The target is an anti-sigma factor antagonist from Steroidobacteraceae, with this sequence: MEPKDYTMDLDQKLSMGELRVDGEMTIYRANEVAQTLFASVRAHAGDVKLDLSEVSEFDTAGLQLVLMARRIVEANGHRLDLVRPSQCVAEVLDLCNVALTTDPTQAAA

The starting binder is a nanobody, numbered straight along its chain rather than by an antibody scheme: EVQLVESGGGLVQAGESLRLSCAASGSSISRYIIGWYRQPPGKQREGVAAIFRTGGTVYAESVKGRFAISKANAKNTVYLQMNSLRPEDTAVYYCKVFNHYQSYWGQGTQVTVSS

Modelled complex:
Amino acid sequence: MEPKDYTMDLDQKLSMGELRVDGEMTIYRANEVAQTLFASVRAHAGDVKLDLSEVSEFDTAGLQLVLMARRIVEANGHRLDLVRPSQCVAEVLDLCNVALTTDPTQAAA
Amino acid sequence: EVQLVESGGGLVQAGESLRLSCAASGSSISRYIIGWYRQPPGKQREGVAAIFRTGGTVYAESVKGRFAISKANAKNTVYLQMNSLRPEDTAVYYCKVFNHYQSYWGQGTQVTVSS
């Protein structure tokens, strides 16, 4: 099987509403991650699944990036779901009571 | 590999303060996200506060403005200052250190707040 053009595969994943952030989501990378993440969710016209399985470190800046991305998607009338959070992300999200999904019938806890 | 020992718990009256300590040995706390958790009687363990390797802090909504997490790297120790205590803060308090692959728990210290 020949490898596909990496750019085309990325564009196809974005059109399906799937995004992934790899590595650190911390104050040290916040500007880099924000630029790509917010541009991607602003460009997408649908629900987004944000894969956090490869996030190796997470802090308050990372949390704010996730919350802002969700706000952007929700402002467009859609839902941002957080999928497969790594251990450090999952524990922080749980401590802060951030839901993985925001189904309209679910109350924020 | 990392050993955590909590101390500072006890019986206090509502409105009073306590300061919990979590002394670490075996590795530097600077390598981890450090959290305080609690298990109220008959309930599941829940997160209370965390301090990140990069210095930021987060708190459970129920304790914001009343509790403060801090650390002293020179003493390899994490603290939880608990002010304006309420009966619902009664729990066994645990510290935990964690990163992407590893986590270690302390043994817990009892905090009881009487009305």

The site combines loops, around target T26 to Y28 and E54 to D59, with helical residues including target T60, C88, E91, V92, L95 and C96. It offers both acidic side chains and nonpolar surface, which the binder meets mainly with CDR2 (F52, R53, T54, V58) and CDR3 (K96, F98, H100). Every structure and outcome here comes from computation, and none from an assay. Each step makes substitutions in the incumbent, the best design so far.

What happens with R53->I, T54->D and H100->T? Binder R53 forms a salt bridge with target E57. T54 rests on target T26, I27 and Y28 and hydrogen-bonds to D59, while H100 bonds to the backbone of target V55. The variant is expected to be a much weaker binder, and the model cannot place it reliably. Losing a salt bridge and putting an acid beside target D59 are both plausible causes.

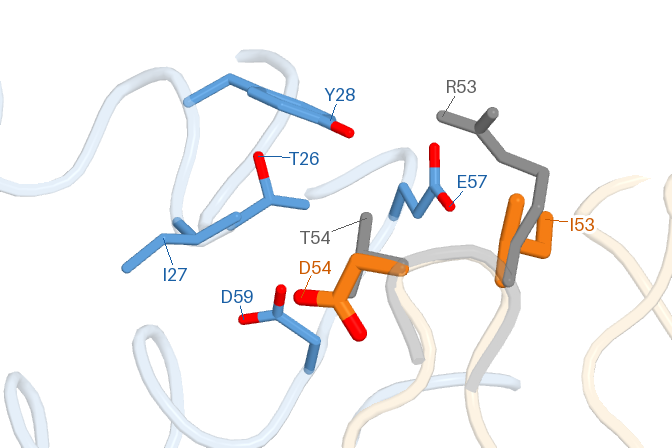
T54->D and R53->I, overlaid on the earlier pose near target Y28, E57 and D59, with old side chains gray, new ones orange and target residues blue. These views use one predicted model apiece and draw its polar contacts as dashes; a bond that most other predictions lack is treated as absent in the text.

How about I33->Y, T54->N and K96->Y? In CDR1, I33 grazes target F58 and C88; T54 bonds to target D59, and K96 pairs with target E91. This set comes out far behind in the prediction, with no dependable pose. Tyrosine cannot replace lysine's charge, though the added bulk at 33 or 54 could matter too.

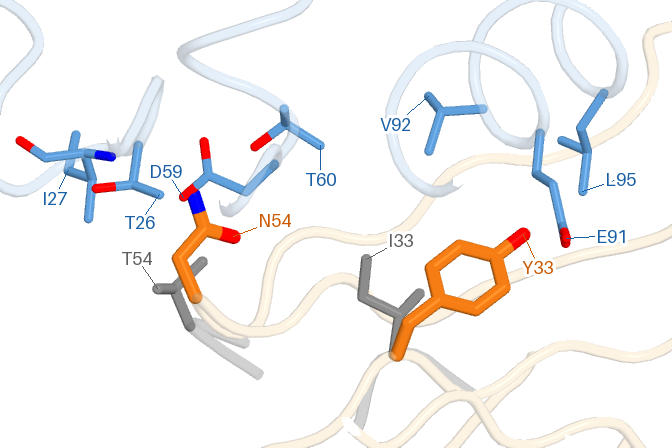
T54->N and I33->Y, overlaid on the earlier pose near target D59, T60 and E91.

What follows from T54->S, V58->I and Y59->D? T54 sits against the target loops, V58 leans on target C96, and binder Y59 has no lasting contact. Together they are predicted to impair binding severely, leaving the placement uncertain. Serine keeps threonine's hydroxyl but lacks its methyl, so packing may suffer, although either companion could be responsible.

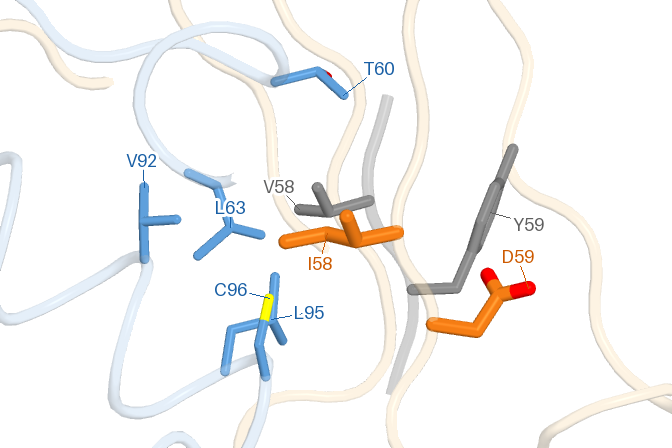
V58->I and Y59->D near target V92, L95 and C96.

Where do T54->E and Q102->H lead? T54 has its hydrogen bond to target D59, and Q102 only brushes target Q87. The pair falls far behind in the prediction. E54 hydrogen-bonds to target T60 and its backbone, but presses its negative charge against D59 and gives up the packing on T26 to Y28; H102 makes no stable contact. Repulsion and lost packing probably outweigh the new bonds.

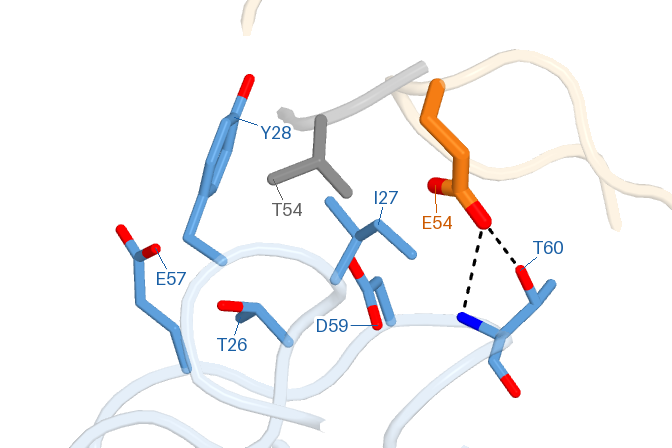
T54->E among target T26, I27, Y28, D59 and T60.

What if F52->M joins R53->I and T54->D? F52 lies across target F58, D59, T60 and V92, and its two neighbors hold target E57 and D59. A much weaker binder is expected, and no convincing pose emerges. Three consecutive contacts change at once, including a flat ring exchanged for a flexible chain, so the blame cannot be divided.

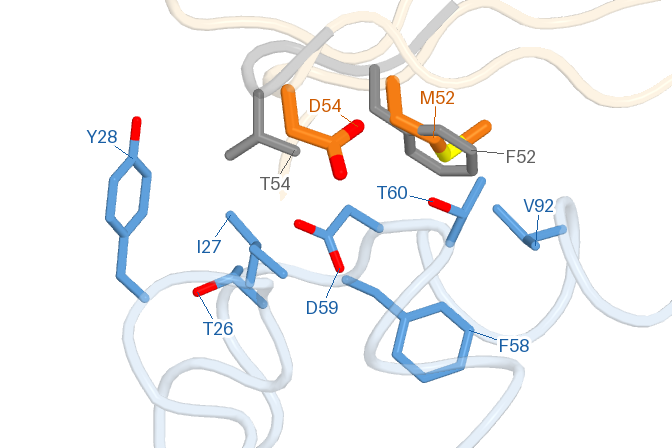
T54->D and F52->M near target Y28, F58, D59 and V92.

What do T57->S and Y101->R do? Binder T57 lightly touches target T60, and Y101 does the same at target Q87. They are predicted to improve binding, and this design becomes the incumbent. Both new residues remain marginal, while H100 moves its hydrogen bond from the backbone of target V55 to that of S56. Arginine may suit the acidic site, but the contacts do not really explain the gain.

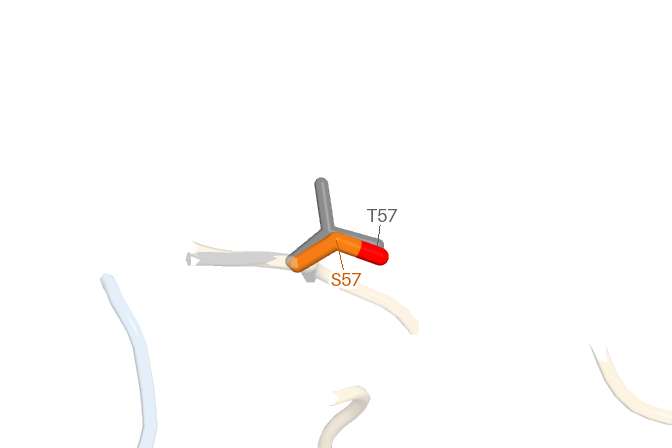
T57->S, with no target residue close enough to draw.

How does the new incumbent respond to R53->P, G56->F and F98->L? R53 pairs with target E57, G56 skims target T60, and F98 now covers target C88, E91 and V92. The prediction puts this variant far behind, without a trustworthy pose. Proline removes the charge and constrains the backbone, phenylalanine adds bulk, and leucine offers less surface; any could disrupt the fit.

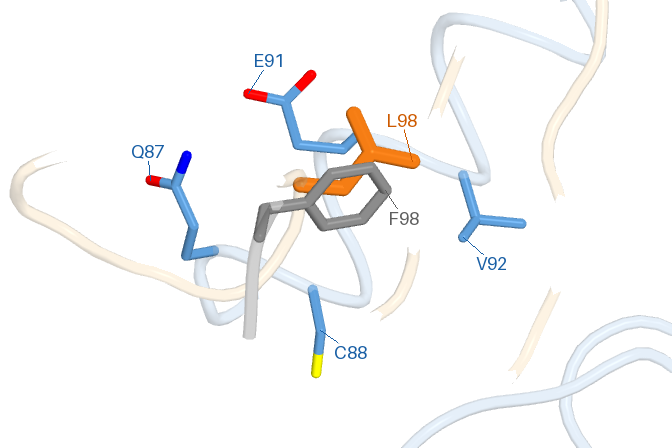
F98->L, overlaid on the earlier pose near target C88, E91 and V92.

And T54->G with N99->D? In this incumbent, T54 contacts target T26 and Y28 and bonds to D59, while N99 grazes target Q87 and C88. Binding is predicted to suffer greatly, and the complex is poorly defined. Glycine has no side chain to pack or bond with, and aspartate brings another negative charge toward an acidic site.

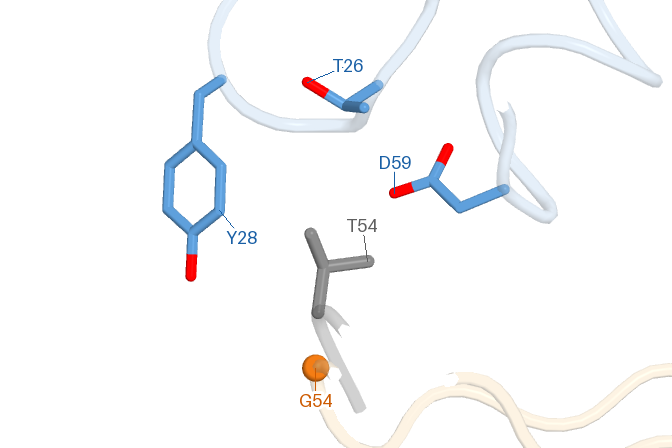
T54->G beside target T26, Y28 and D59.

What comes of V58->I with the reversal R101->Y? V58 rests on target C96, and R101 just reaches target Q87. This design is expected to be a weaker binder. I58 extends to target L95 as well as C96, Y101 stays peripheral, and H100's bond returns to the backbone of target V55. That bond seems to follow the residue at 101, hinting that the arginine matters, although neither substitution is tested alone.

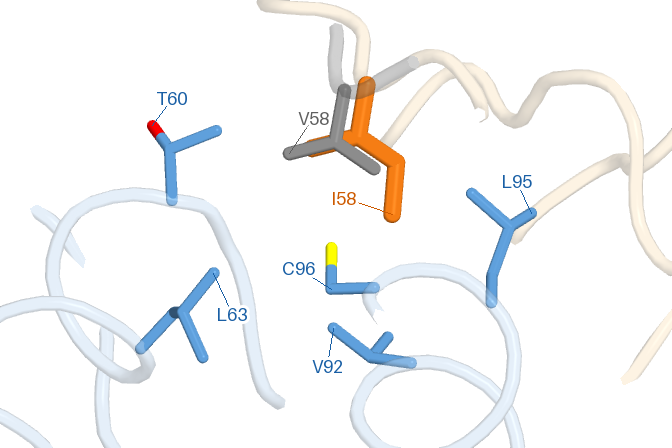
V58->I near target V92, L95 and C96.

How do T54->Y and S57->L fare? T54 nestles against target T26, Y28 and D59, whereas S57 scarcely meets target T60. They come out far behind in the prediction, which settles on no reliable arrangement. Tyrosine has a hydroxyl, but at the end of a ring that may be too large for threonine's place.

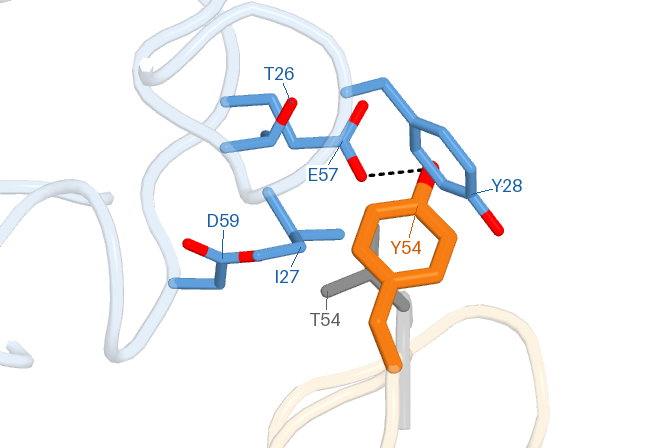
T54->Y near target T26, Y28, E57 and D59.

What about S57->D and N99->Q? Both original residues sit at the margins, S57 by target T60 and N99 by target Q87 and C88. The pair is predicted to impair binding sharply, and the pose becomes uncertain. Such light contacts do not explain the loss, though an effect on loop shape is possible.

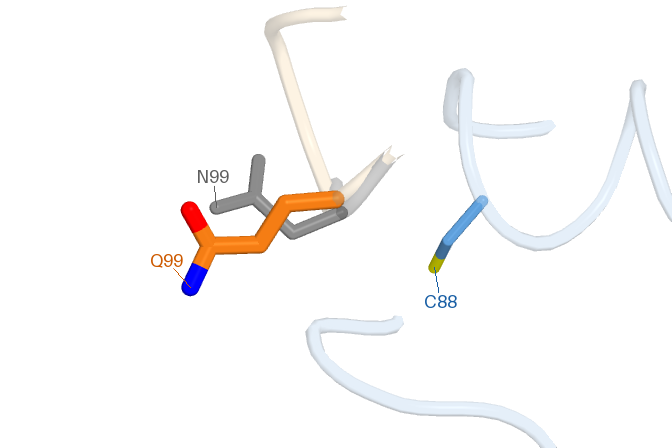
N99->Q beside target C88.

What do two lysines, G56->K and F98->K, bring? G56 is just within reach of target T60, and F98 lies over target C88, E91 and V92. The expected result is a far weaker binder with no credible pose. Positive charge might seem suited to this site, but lysine probably replaces the ring's broad packing surface poorly.

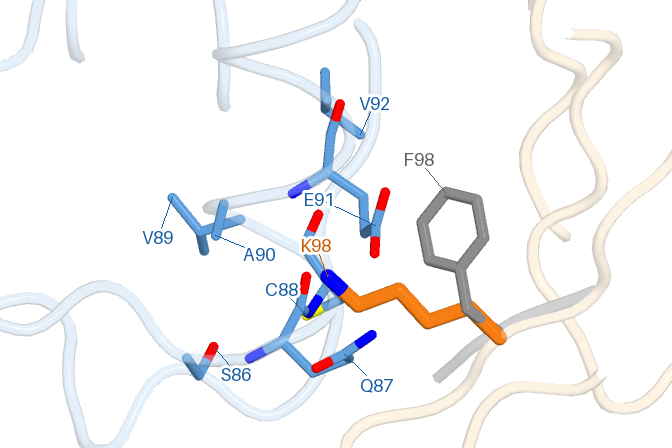
F98->K, overlaid on the earlier pose near target C88, E91 and V92.

How do F98->R and N99->S compare? These CDR3 neighbors face the same target helix, F98 packing on C88, E91 and V92 and N99 brushing Q87 and C88. The variant lands far behind in the prediction and cannot be placed with confidence. Arginine could in principle pair with target E91, but all three replacements tried at 98 fit a preference for the ring, though each has company.

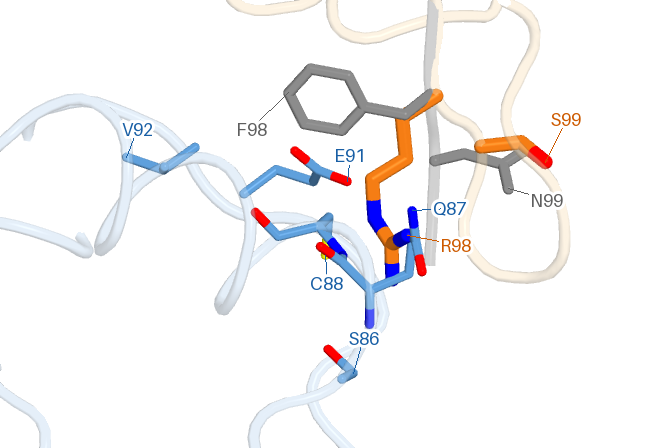
F98->R and N99->S, overlaid on the earlier pose near target Q87, C88 and E91.

What is the effect of F52->L and N99->L? F52 spans target F58, D59, T60 and V92, while N99 is at the edge of target Q87 and C88. A large loss of binding is predicted, with no settled pose. Leucine keeps position 52 nonpolar but may not fill the space as a ring does, and the lost amide at 99 could contribute.

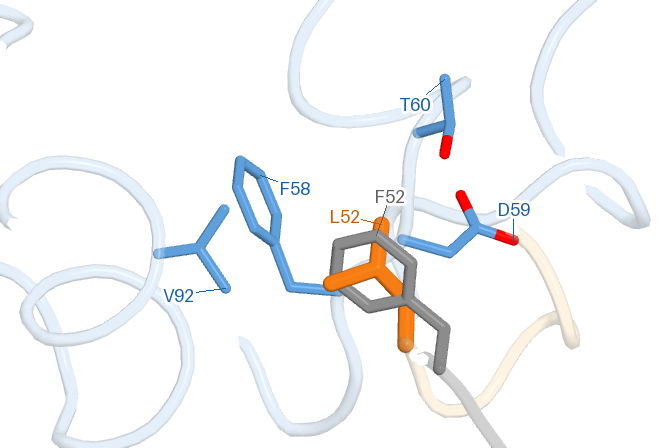
F52->L, overlaid on the earlier pose near target F58, D59, T60 and V92.

Where do A50->S and V58->A leave the design? In CDR2, A50 grazes target L95 and V58 packs against target C96. It is expected to be a much weaker binder. S50 still only grazes L95, and A58 makes just glancing contact with target T60, L95 and C96. This nonpolar patch is probably served badly by a smaller side chain and a more polar one.

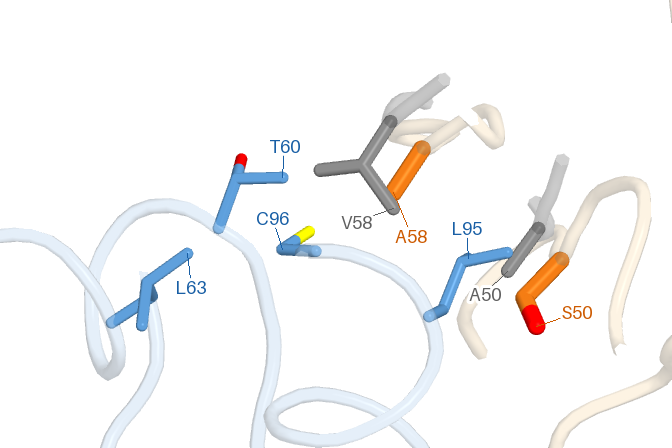
V58->A and A50->S near target T60, L95 and C96.

What results from R53->S, V58->I and N99->Q? R53 holds target E57, V58 meets target C96, and N99 lightly touches target Q87 and C88. The trio trails far behind in the prediction, its position unresolved. The missing salt bridge is a reasonable suspect, but N99->Q also appears in an earlier large loss.

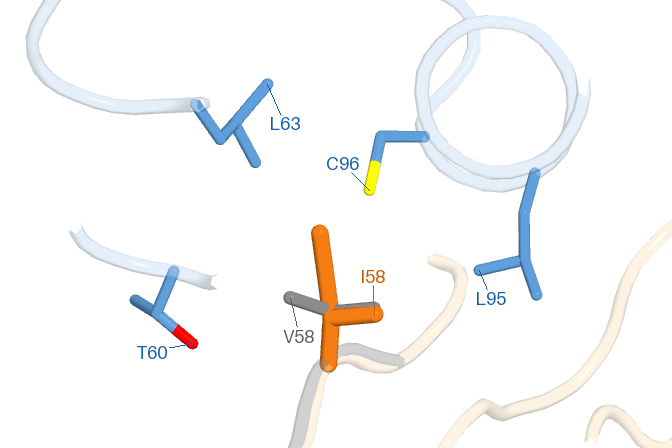
V58->I, overlaid on the earlier pose near target L95 and C96.

What happens under F52->E, V58->F and N99->V? F52 covers target F58 to T60 and V92, V58 contacts target C96, and N99 skirts target Q87 and C88. These substitutions are predicted to impair binding heavily, and no clear pose remains. Glutamate likely fits badly between nonpolar residues and target D59, and a ring at 58 may crowd the helix.

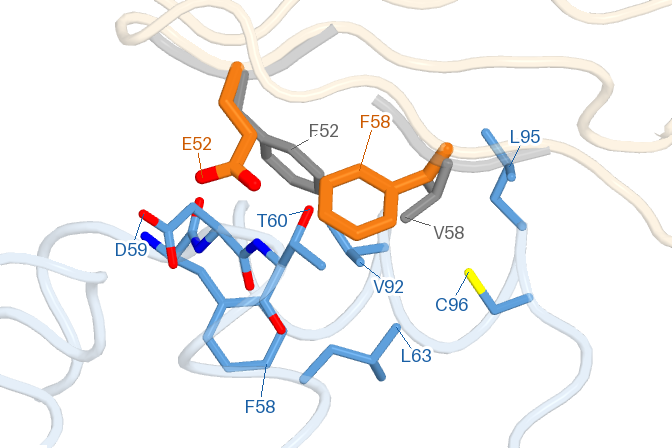
F52->E and V58->F, overlaid on the earlier pose near target F58, D59, V92 and C96.

And what of A50->F, G56->D and V58->I? A50 and G56 make only faint contact with target L95 and T60 respectively, and V58 sits on target C96. This combination comes out ahead in the prediction and becomes the incumbent. F50 packs against target E91, V92 and L95, and I58 shifts onto V92 and L95. D56 hydrogen-bonds to target T60, despite lying near the like charge of D59. Binder N99 and Q102 gain backbone hydrogen bonds with target Q87, while S103 loses its bond there. Fuller coverage of the nonpolar helix face is a likely benefit, but no single substitution can claim the credit.

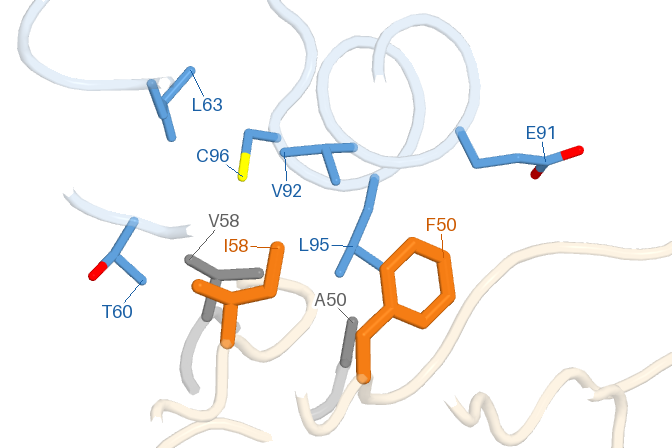
V58->I and A50->F against target E91, V92 and L95.

That incumbent is the best design overall. It carries A50->F, G56->D, T57->S, V58->I and Y101->R, has a confidently modelled interface, and is predicted to bind far better than the start: EVQLVESGGGLVQAGESLRLSCAASGSSISRYIIGWYRQPPGKQREGVAFIFRTGDSIYAESVKGRFAISKANAKNTVYLQMNSLRPEDTAVYYCKVFNHRQSYWGQGTQVTVSS

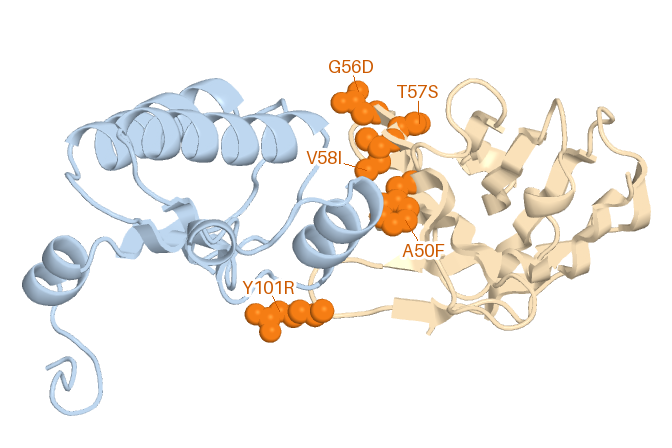
The final complex, with the target pale blue, the binder pale orange and the side chains that differ from the start as orange spheres.

So what does this target want? The predictions favor nonpolar coverage of the helix face around target C88, V92 and L95, supplied by rings at binder 50, 52 and 98 and a branched side chain at 58. They favor positive charges with definite partners, R53 for target E57 and K96 for target E91, and a small threonine at 54 that packs into the loops while bonding to target D59. Hydrogen bonds complete the modelled interface: binder D56 to target T60, framework Y37 to target E91, H100 to the backbone of target S56, and the CDR3 backbone to target Q87.

The predictions argue against replacing T54, especially with an acid, although an acid at 56 is tolerated. They also disfavor trading away F52, F98 or either salt bridge, and shrinking the side chain at 58. Even the lightly touching N99 is replaced only in designs that fall behind. Because every step changes several residues, these preferences rest on combinations and remain inferences for any one position.